# A nanobody against a bacterial DUF5615 protein

A protein surface that mixes exposed hydrocarbon with charged and polar groups poses a double problem: a binder must cover the greasy parts without burying polar atoms that then lack a partner. Here a nanobody (VHH) faces such a surface on a bacterial DUF5615 domain-containing protein.

Target sequence: MLLDEDSQAKHLVSLLKMAGHDVWTINEAGIGGALDDVVLDYAAQQGRVLLTRNCDDFLDLHQATPTHAGILAVYQDAEPAKNMSYQAIEIAIGNLETSGVPITNQFIVLNQWNY

Starting nanobody: EVQLAESGGGLVEPGGSLRLSCAASGRIRFMLSGGWGRQAPGKQRELVATIRQFDILKYVDSVKGRFTISRDNAKNTVYLQMNSLKPEDTAVYYCNALYVNGGGLIEESWGQGTQVTVSS

In silico complex, binder last:
Amino acid sequence: MLLDEDSQAKHLVSLLKMAGHDVWTINEAGIGGALDDVVLDYAAQQGRVLLTRNCDDFLDLHQATPTHAGILAVYQDAEPAKNMSYQAIEIAIGNLETSGVPITNQFIVLNQWNY
Amino acid sequence: EVQLAESGGGLVEPGGSLRLSCAASGRIRFMLSGGWGRQAPGKQRELVATIRQFDILKYVDSVKGRFTISRDNAKNTVYLQMNSLKPEDTAVYYCNALYVNGGGLIEESWGQGTQVTVSS
């Protein structure tokens, strides 16, 4: 799993690693500040699912070139109190994994898996 | 502002069928999930059927095998086919939707409701 620049909070990285995920950050990959197409290409080349909060830009990239290891997008809610916590993101990834939905080549909105 | 409009409710005999429709209007970038809740007199509203991204379906046990949820993403419309209706299905049925609004934020909306009455 690769976390983009706005998703690589230390607490989130710790939660995902403790849940058993193989987590890289953009900064650990040495491409901090890279454009979104470079980030997605890097994740795809490494076979890593990309976690992002930059939802619309990566949706556009997905629609243009849908071949990648998968994109998990976390949208902000119109009610800020309903925004996903870091724990909610971890839970939603677990729920997605148990669902059997293929992740490769998909743009998946993680918010709907927070149950 | 997004609005959900239900239609297709009515009076039907036990064993009969109804098809509910829910059309979303307003500024939606795309719909993530749709659902149907119902509220019988004196009861709390219960979510009875949902359809998520990739057509993942969930039903409560009391309607499994009798109700079928579906959607038409091109029309931003969610459907509920209700077969083998029973008197205990009598309720106001409300459409529910989770969507990305015109401002790029996630929002949940409920419709105004449509009455379904199953009676001899």
């Amino acid at each position: 799993m690769l976390l983009d620049e706005d998703s690589q909070a230390k607490h989130l990285v710790s939660l995902l690693k403790m849940a058993g995920h193989d987590v890289w950050t953009i900064n650990e990959a040495g491409i901090g500040g890279a454009l979104d197409d470079v980030v997605l290409d890097y994740a795809a080349q490494q076979g890593r699912v990309l976690l992002t909060r930059n939802c619309d830009d990566f949706l556009d990239l997905h629609q243009a070139t849908p071949t990648h290891a998968g994109i998990l997008a976390v949208y902000q809610d119109a009610e800020p109190a309903k925004n996903m916590s870091y724990q909610a993101i971890e839970i939603a990834i677990g729920n997605l994994e148990t669902s059997g939905v293929p992740i490769t080549n998909q743009f998946i909105v993680l918010n709907q898996w927070n149950y | 502002e997004v609005q959900l409009a239900e239609s297709g409710g009515g009076l039907v005999e036990p064993g009969g069928s109804l098809r509910l429709s829910c059309a979303a209007s307003g500024r939606i970038r795309f719909m993530l999930s749709g659902g149907w809740g119902r509220q019988a007199p004196g009861k709390q509203r219960e979510l009875v059927a949902t359809i998520r991204q990739f057509d993942i379906l969930k039903y409560v046990d009391s309607v499994k095998g009798r109700f079928t949820i579906s959607r038409d993403n091109a029309k931003n419309t969610v459907y509920l086919q209700m077969n083998s209706l029973k008197p205990e299905d009598t309720a106001v049925y409300y459409c529910n939707a989770l969507y990305v609004n015109g401002g790029g934020l996630i929002e949940e909306s409920w419709g105004q409701g449509t009455q379904v009455t199953v009676s001899s």

Residues are numbered sequentially along each chain, not by an antibody scheme. All structures and outcomes here are computed predictions, and none comes from an assay.

At the outset, the binder's CDR1 loop meets target Asp56 and Val109, CDR2 lies along the target's strand and helix from Gln106 to Gln112, and CDR3 runs beside the target loop from Tyr75 to Ala78. Every mutation is in the binder, and each mutant is built on and compared with the incumbent, the best design so far.

## Mutant 1

Arg52→Phe/Gln53→Glu/Glu107→Ala leaves the score about level. In CDR2, Phe52 packs against target Gln112 and Tyr115 but lacks arginine's hydrogen bond to the Gln112 backbone, while Glu53 gives up glutamine's bonds to the backbone of target Phe107 and Val109. New packing elsewhere may compensate. The starting design remains the incumbent.

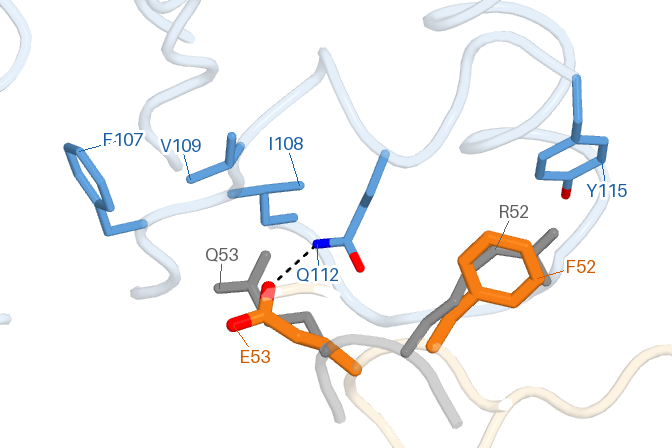
Gln53→Glu and Arg52→Phe near target Val109, Gln112 and Tyr115, with old side chains gray, new ones orange and target residues blue. Only one of the repeated predictions is pictured each time, with dashes for its possible hydrogen bonds; the description keeps to bonds found in a majority of the models.

## Mutant 2

Gln53→Glu/Gly102→Arg/Glu107→Ala is superior by the score and becomes the incumbent. Glu53 now hydrogen-bonds to target Trp113, whose indole NH suits a carboxylate, and binder Phe54 and Ile56 gather against the same ring. In CDR3, Arg102 finds no lasting partner and Ala107 only grazes target Ala78. Engaging Trp113 plausibly helps, but no single mutation can be credited.

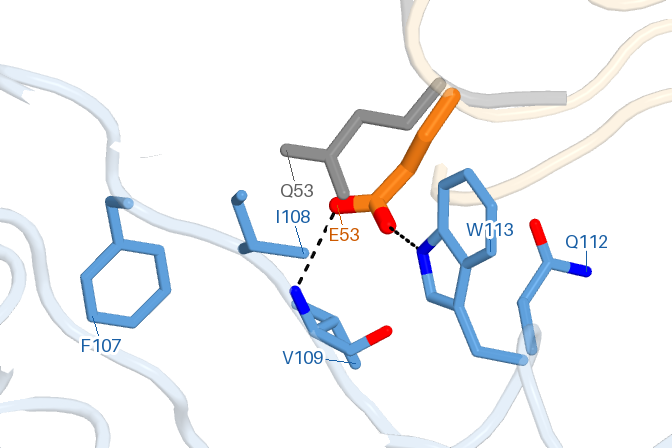
Gln53→Glu beside target Val109, Gln112 and Trp113.

## Mutant 3

With Leu32→Met/Arg52→Lys/Ile56→Met, the model sees no real change. Met32 in CDR1 still covers target Val109 and Gln112, Met56 still lies against target Trp113, and Lys52 rests on Gln112. These conservative replacements seem to do much the same work, and none is kept.

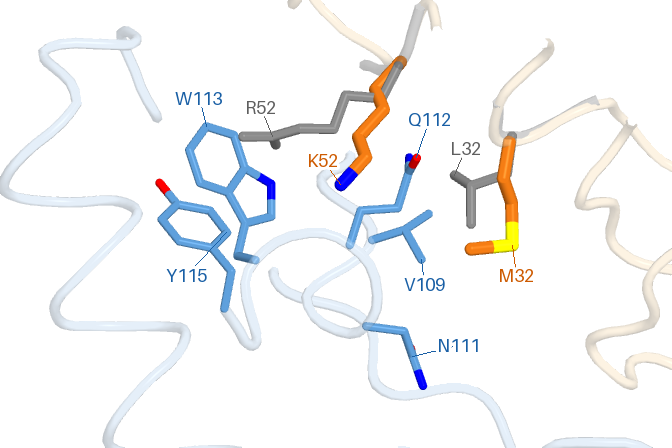
Leu32→Met and Arg52→Lys near target Val109, Gln112 and Trp113.

## Mutant 4

Arg29→Asn is less likely to bind, by the model. Arginine reaches from CDR1 to form salt bridges with Asp56 and Asp60 on a target helix. Short, neutral asparagine makes neither, and the nanobody settles in a different pose, suggesting that this contact helps orient it.

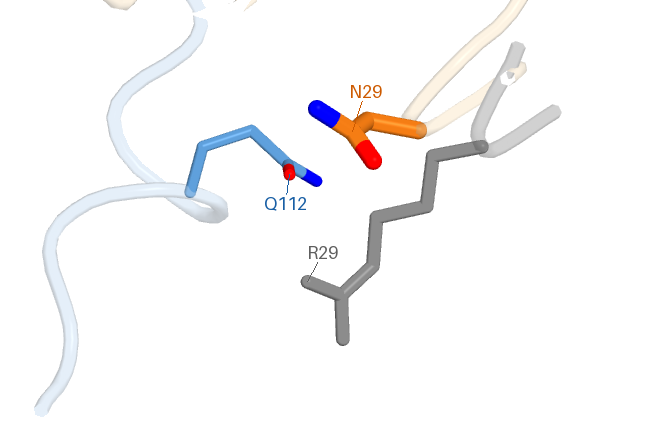
Arg29→Asn near target Gln112, with the incumbent superposed on the mutant's pose.

## Mutant 5

Arg29→Lys/Leu32→Arg/Ile106→Leu is far inferior by the score. The model cannot place this mutant reliably, so its contacts cannot be read. A charge at position 32, where leucine covered target Val109, is a reasonable suspect but an unproven one.

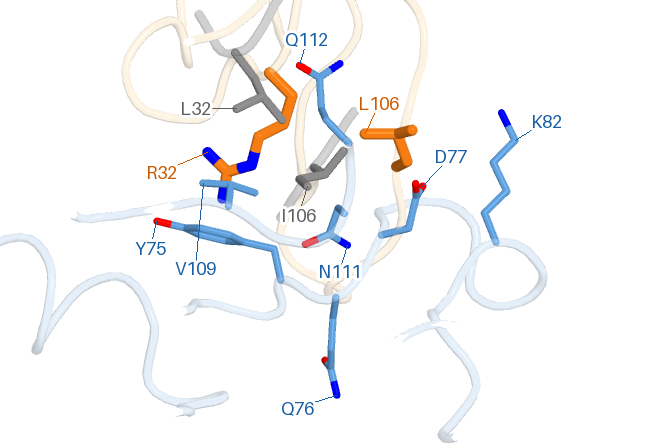
Ile106→Leu and Leu32→Arg, laid onto the incumbent's pose near target Tyr75, Val109 and Asn111.

## Mutant 6

Arg29→Tyr/Ile106→Tyr is about as likely to bind as the incumbent, by the model, and is not kept. Tyr29 trades the salt bridges for packing on target Leu59, so a positive charge is not indispensable here. In CDR3, Tyr106 preserves the main-chain hydrogen bonds to target Gln76 and Ala78 and extends to Val109 and Gln112.

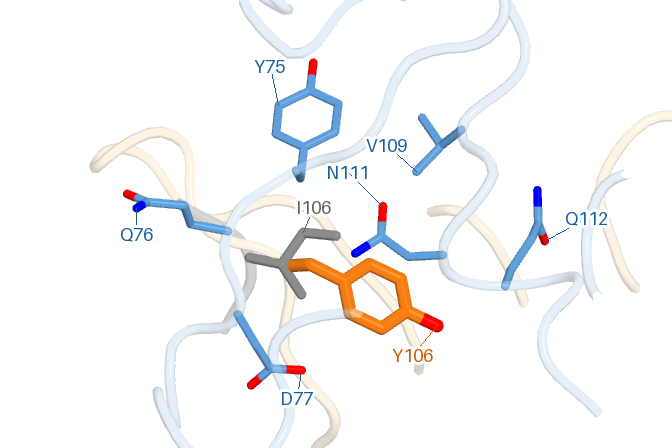
Ile106→Tyr among target Gln76, Asp77, Val109 and Asn111.

## Mutant 7

The score rates Leu32→Ile/Glu53→Asp/Ile56→Met inferior. Ile32 and Met56 retain their predecessors' partners. Asp53, one methylene shorter than glutamate, bonds to target Gln112 instead of Val109 and Trp113, and binder Phe54 also leaves Trp113. Reduced reach may be the cause, though it is not tested alone.

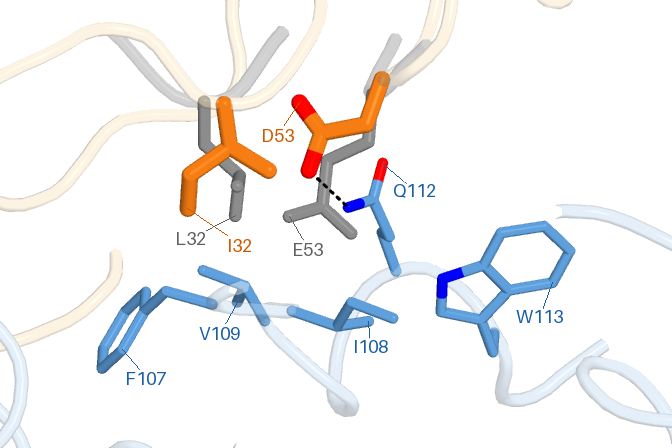
Glu53→Asp and Leu32→Ile near target Val109, Gln112 and Trp113.

## Mutant 8

Ile106→Tyr alone ties with the incumbent by the score and is set aside. The ring again gains target Val109 and Gln112 while losing Tyr75, and the main-chain bonds persist. The position evidently has room for an aromatic, without profiting from it.

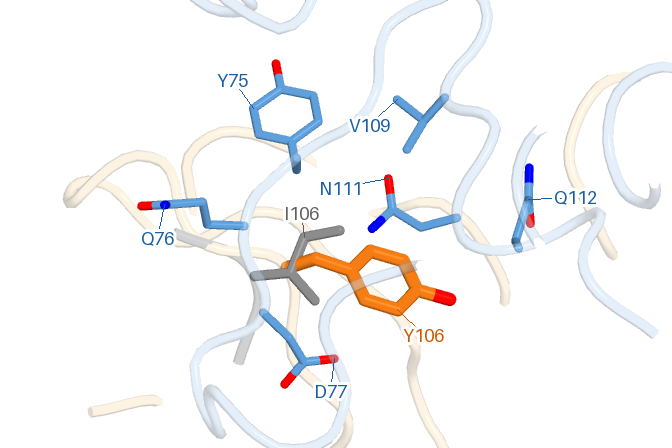
Ile106→Tyr with target Tyr75, Val109 and Gln112.

## Mutant 9

Leu98→Val is more likely to bind, by the model, and is carried forward. Leucine in CDR3 presses on target Gln112, whereas valine hardly reaches it. The contacts do not explain the gain; perhaps the smaller, β-branched residue eases crowding or steadies the base of the loop.

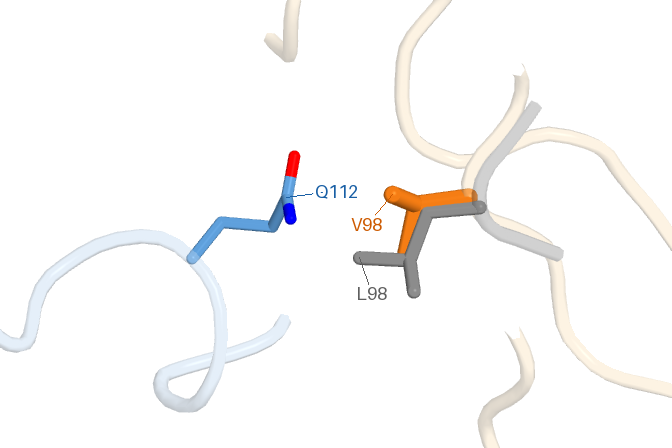
Leu98→Val opposite target Gln112.

## Mutant 10

By the model, Phe30→Thr/Phe54→Val is much less likely to bind. Phe30 in CDR1 covers target Leu59, Tyr75 and Val109, and Phe54 in CDR2 covers target Val101, Gln106, Ile108 and Trp113. The small replacements hold neither patch, so two largely nonpolar contacts vanish together.

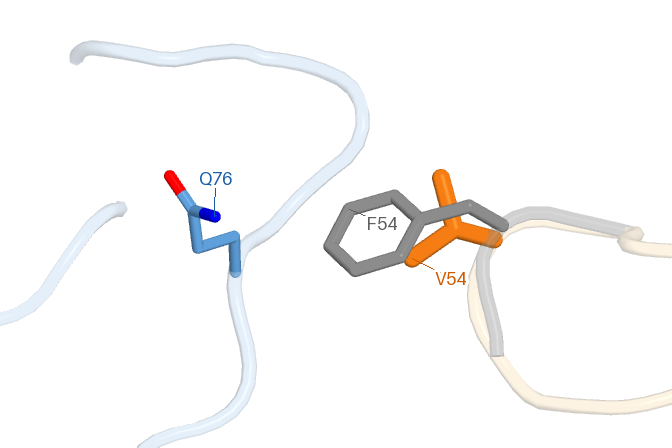
Phe54→Val and target Gln76, with the incumbent superposed on the mutant's pose.

## Mutant 11

Leu32→Ile/Arg52→Trp/Ile106→Ser proves inferior by the score. Ser106 keeps the main-chain bonds and adds a hydrogen bond to target Asp77, but no longer packs on target Tyr75 or Asn111. Trp52 lies on target Tyr115 rather than Trp113, which binder Phe54 also releases. The new polar bond apparently cannot repay the lost packing.

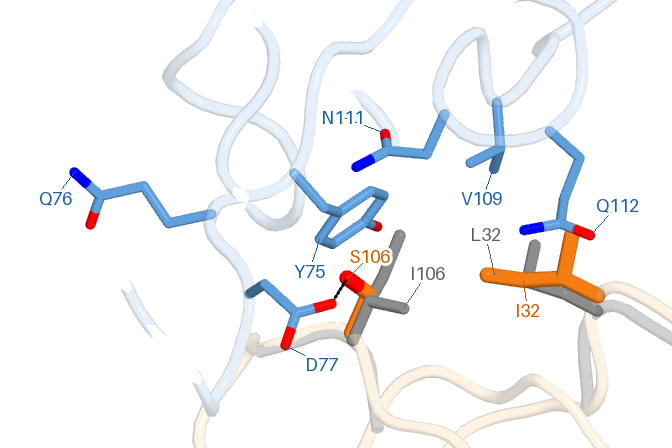
Ile106→Ser and Leu32→Ile near target Tyr75, Asp77 and Val109.

## Mutant 12

Phe54→Val on its own is less likely to bind, by the model. Valine retains target Val101 but cannot span Gln106, Ile108 and Trp113. Hydrophobic character alone seems insufficient, as this patch appears to need the breadth of a ring.

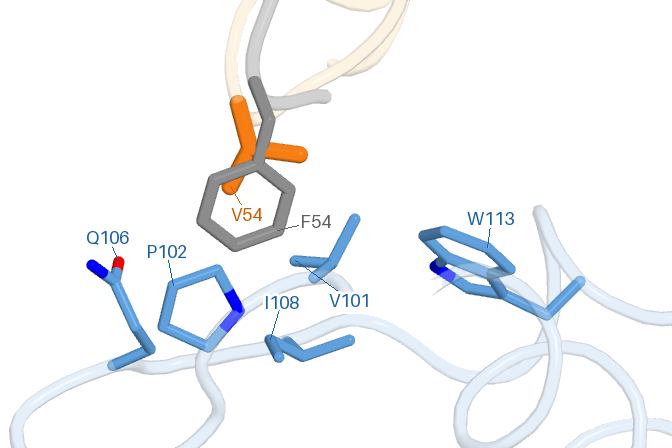
Phe54→Val facing target Val101, Gln106, Ile108 and Trp113.

## Mutant 13

Gly34→Ala makes no clear difference to the score and is not retained. Neither residue at this CDR1 position holds a contact with the target. Hydrogen bonds from binder Ser33 and Glu53 to target Gln112 and Val109, respectively, disappear at no evident cost.

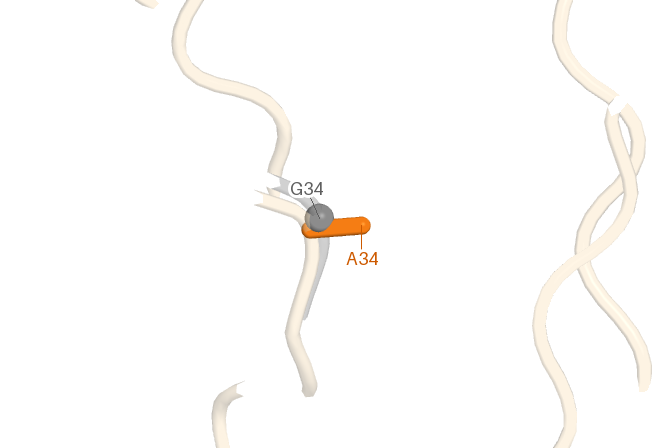
Gly34→Ala, with no target residue close enough to draw.

## Mutant 14

For Arg29→Tyr/Gly104→Leu, the score is inferior. The pose changes: Tyr29 has no salt bridge to target Asp56, and Leu104 in CDR3 lands on target Trp113, away from glycine's neighbors Asp56, Tyr75 and Gln76. Since Tyr29 was tolerated in mutant 6, the added bulk at 104 may be what displaces the binder.

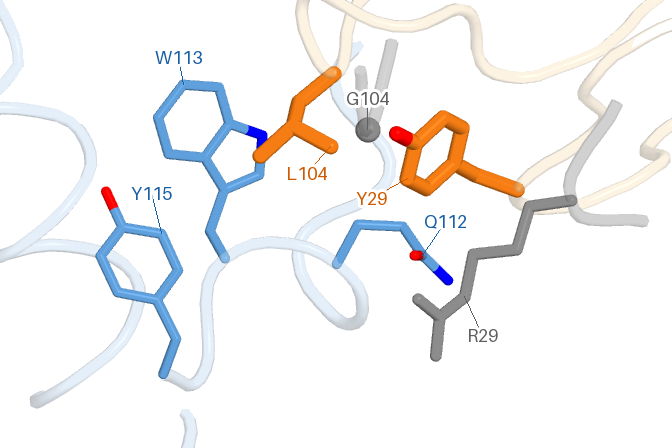
Gly104→Leu and Arg29→Tyr near target Gln112, Trp113 and Tyr115, with the incumbent superposed on the mutant's pose.

## Mutant 15

Phe54→Ile/Val98→Asn/Ile106→His is far less likely to bind, by the model. Ile54, like valine, reaches only target Val101. His106 gains a hydrogen bond to target Asp77 but loses Tyr75, and Asn98 only brushes target Gln112. Removing the ring at 54 probably contributes, although the blame cannot be apportioned.

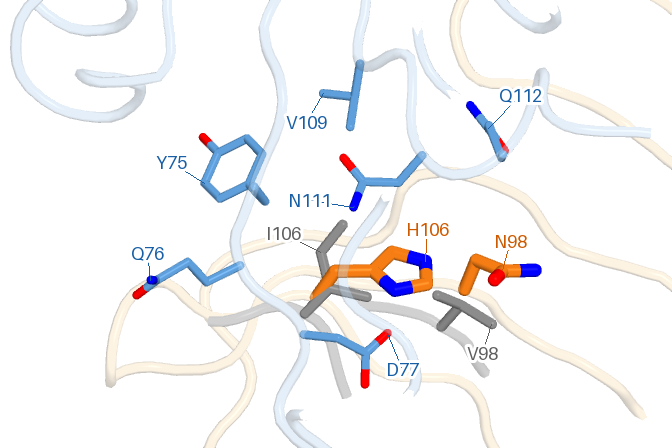
Ile106→His and Val98→Asn near target Tyr75, Asp77 and Gln112.

## Mutant 16

Ile28→Pro/Phe30→Leu is superior by the score, and both mutations pass into the new incumbent. Leu30 sits against target Phe107 instead of Leu59, Tyr75 and Val109. Pro28, like isoleucine, stays off the target, but may stiffen CDR1. Either the repacking or the loop's shape could be responsible.

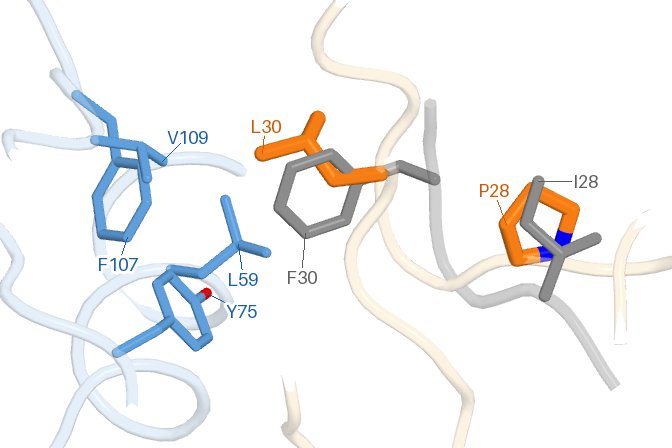
Phe30→Leu and Ile28→Pro near target Leu59, Tyr75, Phe107 and Val109.

## Mutant 17

The model finds Arg52→Asn/Glu108→Gly much less likely to bind. Asn52 scarcely meets target Trp113, against which arginine packs. Gly108 forfeits the salt bridge from CDR3 to target Lys82, and binder Leu105 shifts from target Gln76 and Ala78 to Tyr75 and Asn111, as though the loop had lost a tether.

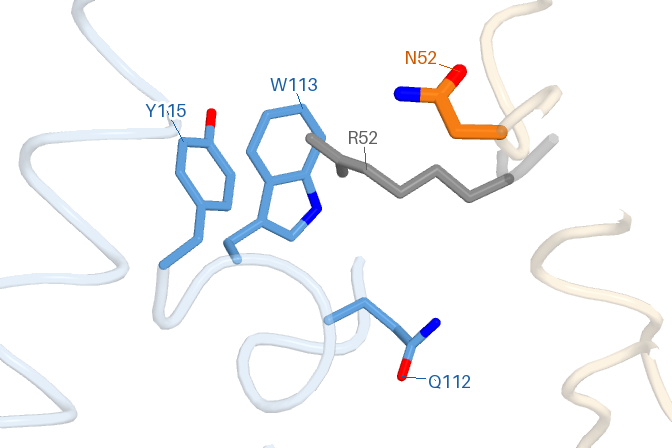
Arg52→Asn near target Gln112, Trp113 and Tyr115.

## Mutant 18

Arg29→Lys/Leu32→Val/Leu105→Glu is inferior by the score. Lys29 still forms a salt bridge, with target Asp56 instead of Asp60, and Val32 keeps leucine's partners. Glu105 loses the packing on target Gln76 and brings a charge near target Asp77, a possible but unisolated cause.

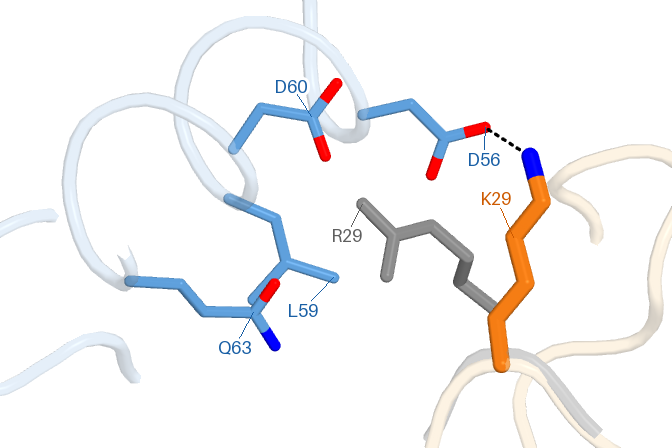
Arg29→Lys beside target Asp56, Leu59, Asp60 and Gln63.

## Mutant 19

Glu108→Pro alone is far inferior by the score. The salt bridge to target Lys82 is lost, as it was with glycine, which points to the importance of this ion pair. Both replacements also alter backbone flexibility, so charge may not be the whole explanation.

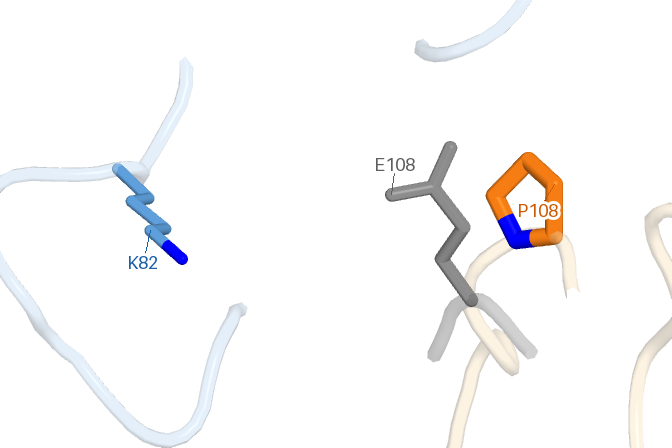
Glu108→Pro opposite target Lys82.

## What this target wants

The best design is mutant 16, which carries Ile28→Pro/Phe30→Leu/Gln53→Glu/Leu98→Val/Gly102→Arg/Glu107→Ala. It is far superior to the start by the score, and its predicted interface is confident.

Final nanobody: EVQLAESGGGLVEPGGSLRLSCAASGRPRLMLSGGWGRQAPGKQRELVATIREFDILKYVDSVKGRFTISRDNAKNTVYLQMNSLKPEDTAVYYCNAVYVNRGGLIAESWGQGTQVTVSS

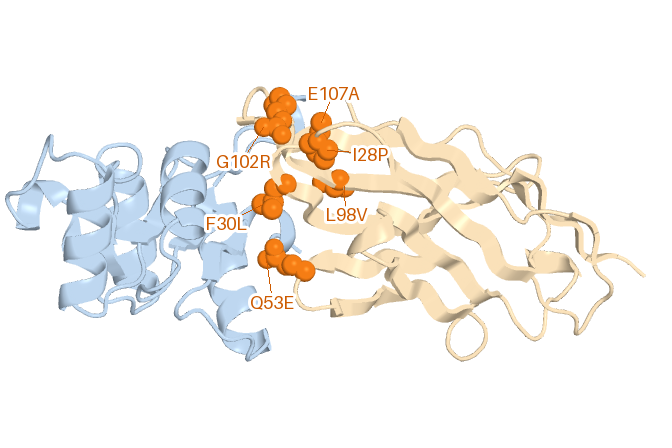
The final complex, with the target pale blue, the binder pale orange and side chains that differ from the start as orange spheres.

The predictions favor nonpolar packing flanked by two ion pairs. Binder Phe54 spreads over target Val101, Gln106, Ile108 and Trp113, with binder Arg52, Glu53 and Ile56 also surrounding that tryptophan. Aliphatic side chains at binder positions 30 and 32 cover target Phe107 and Val109. Binder Glu108 pairs with target Lys82, and Arg29 with the acidic helix at Asp56 and Asp60, although tyrosine can serve at 29.

In CDR3, the model favors valine over leucine at 98. It accepts isoleucine or tyrosine at 106, whose main chain pairs with target Gln76 and Ala78 while binder Val100 and Leu105 pack on the same target loop.

The clearest things to avoid are valine at 54, asparagine at 29 and proline at 108. Evidence from combined mutations also argues, less firmly, against arginine at 32, aspartate at 53, bulk at 104, an acid at 105, and serine or histidine at 106.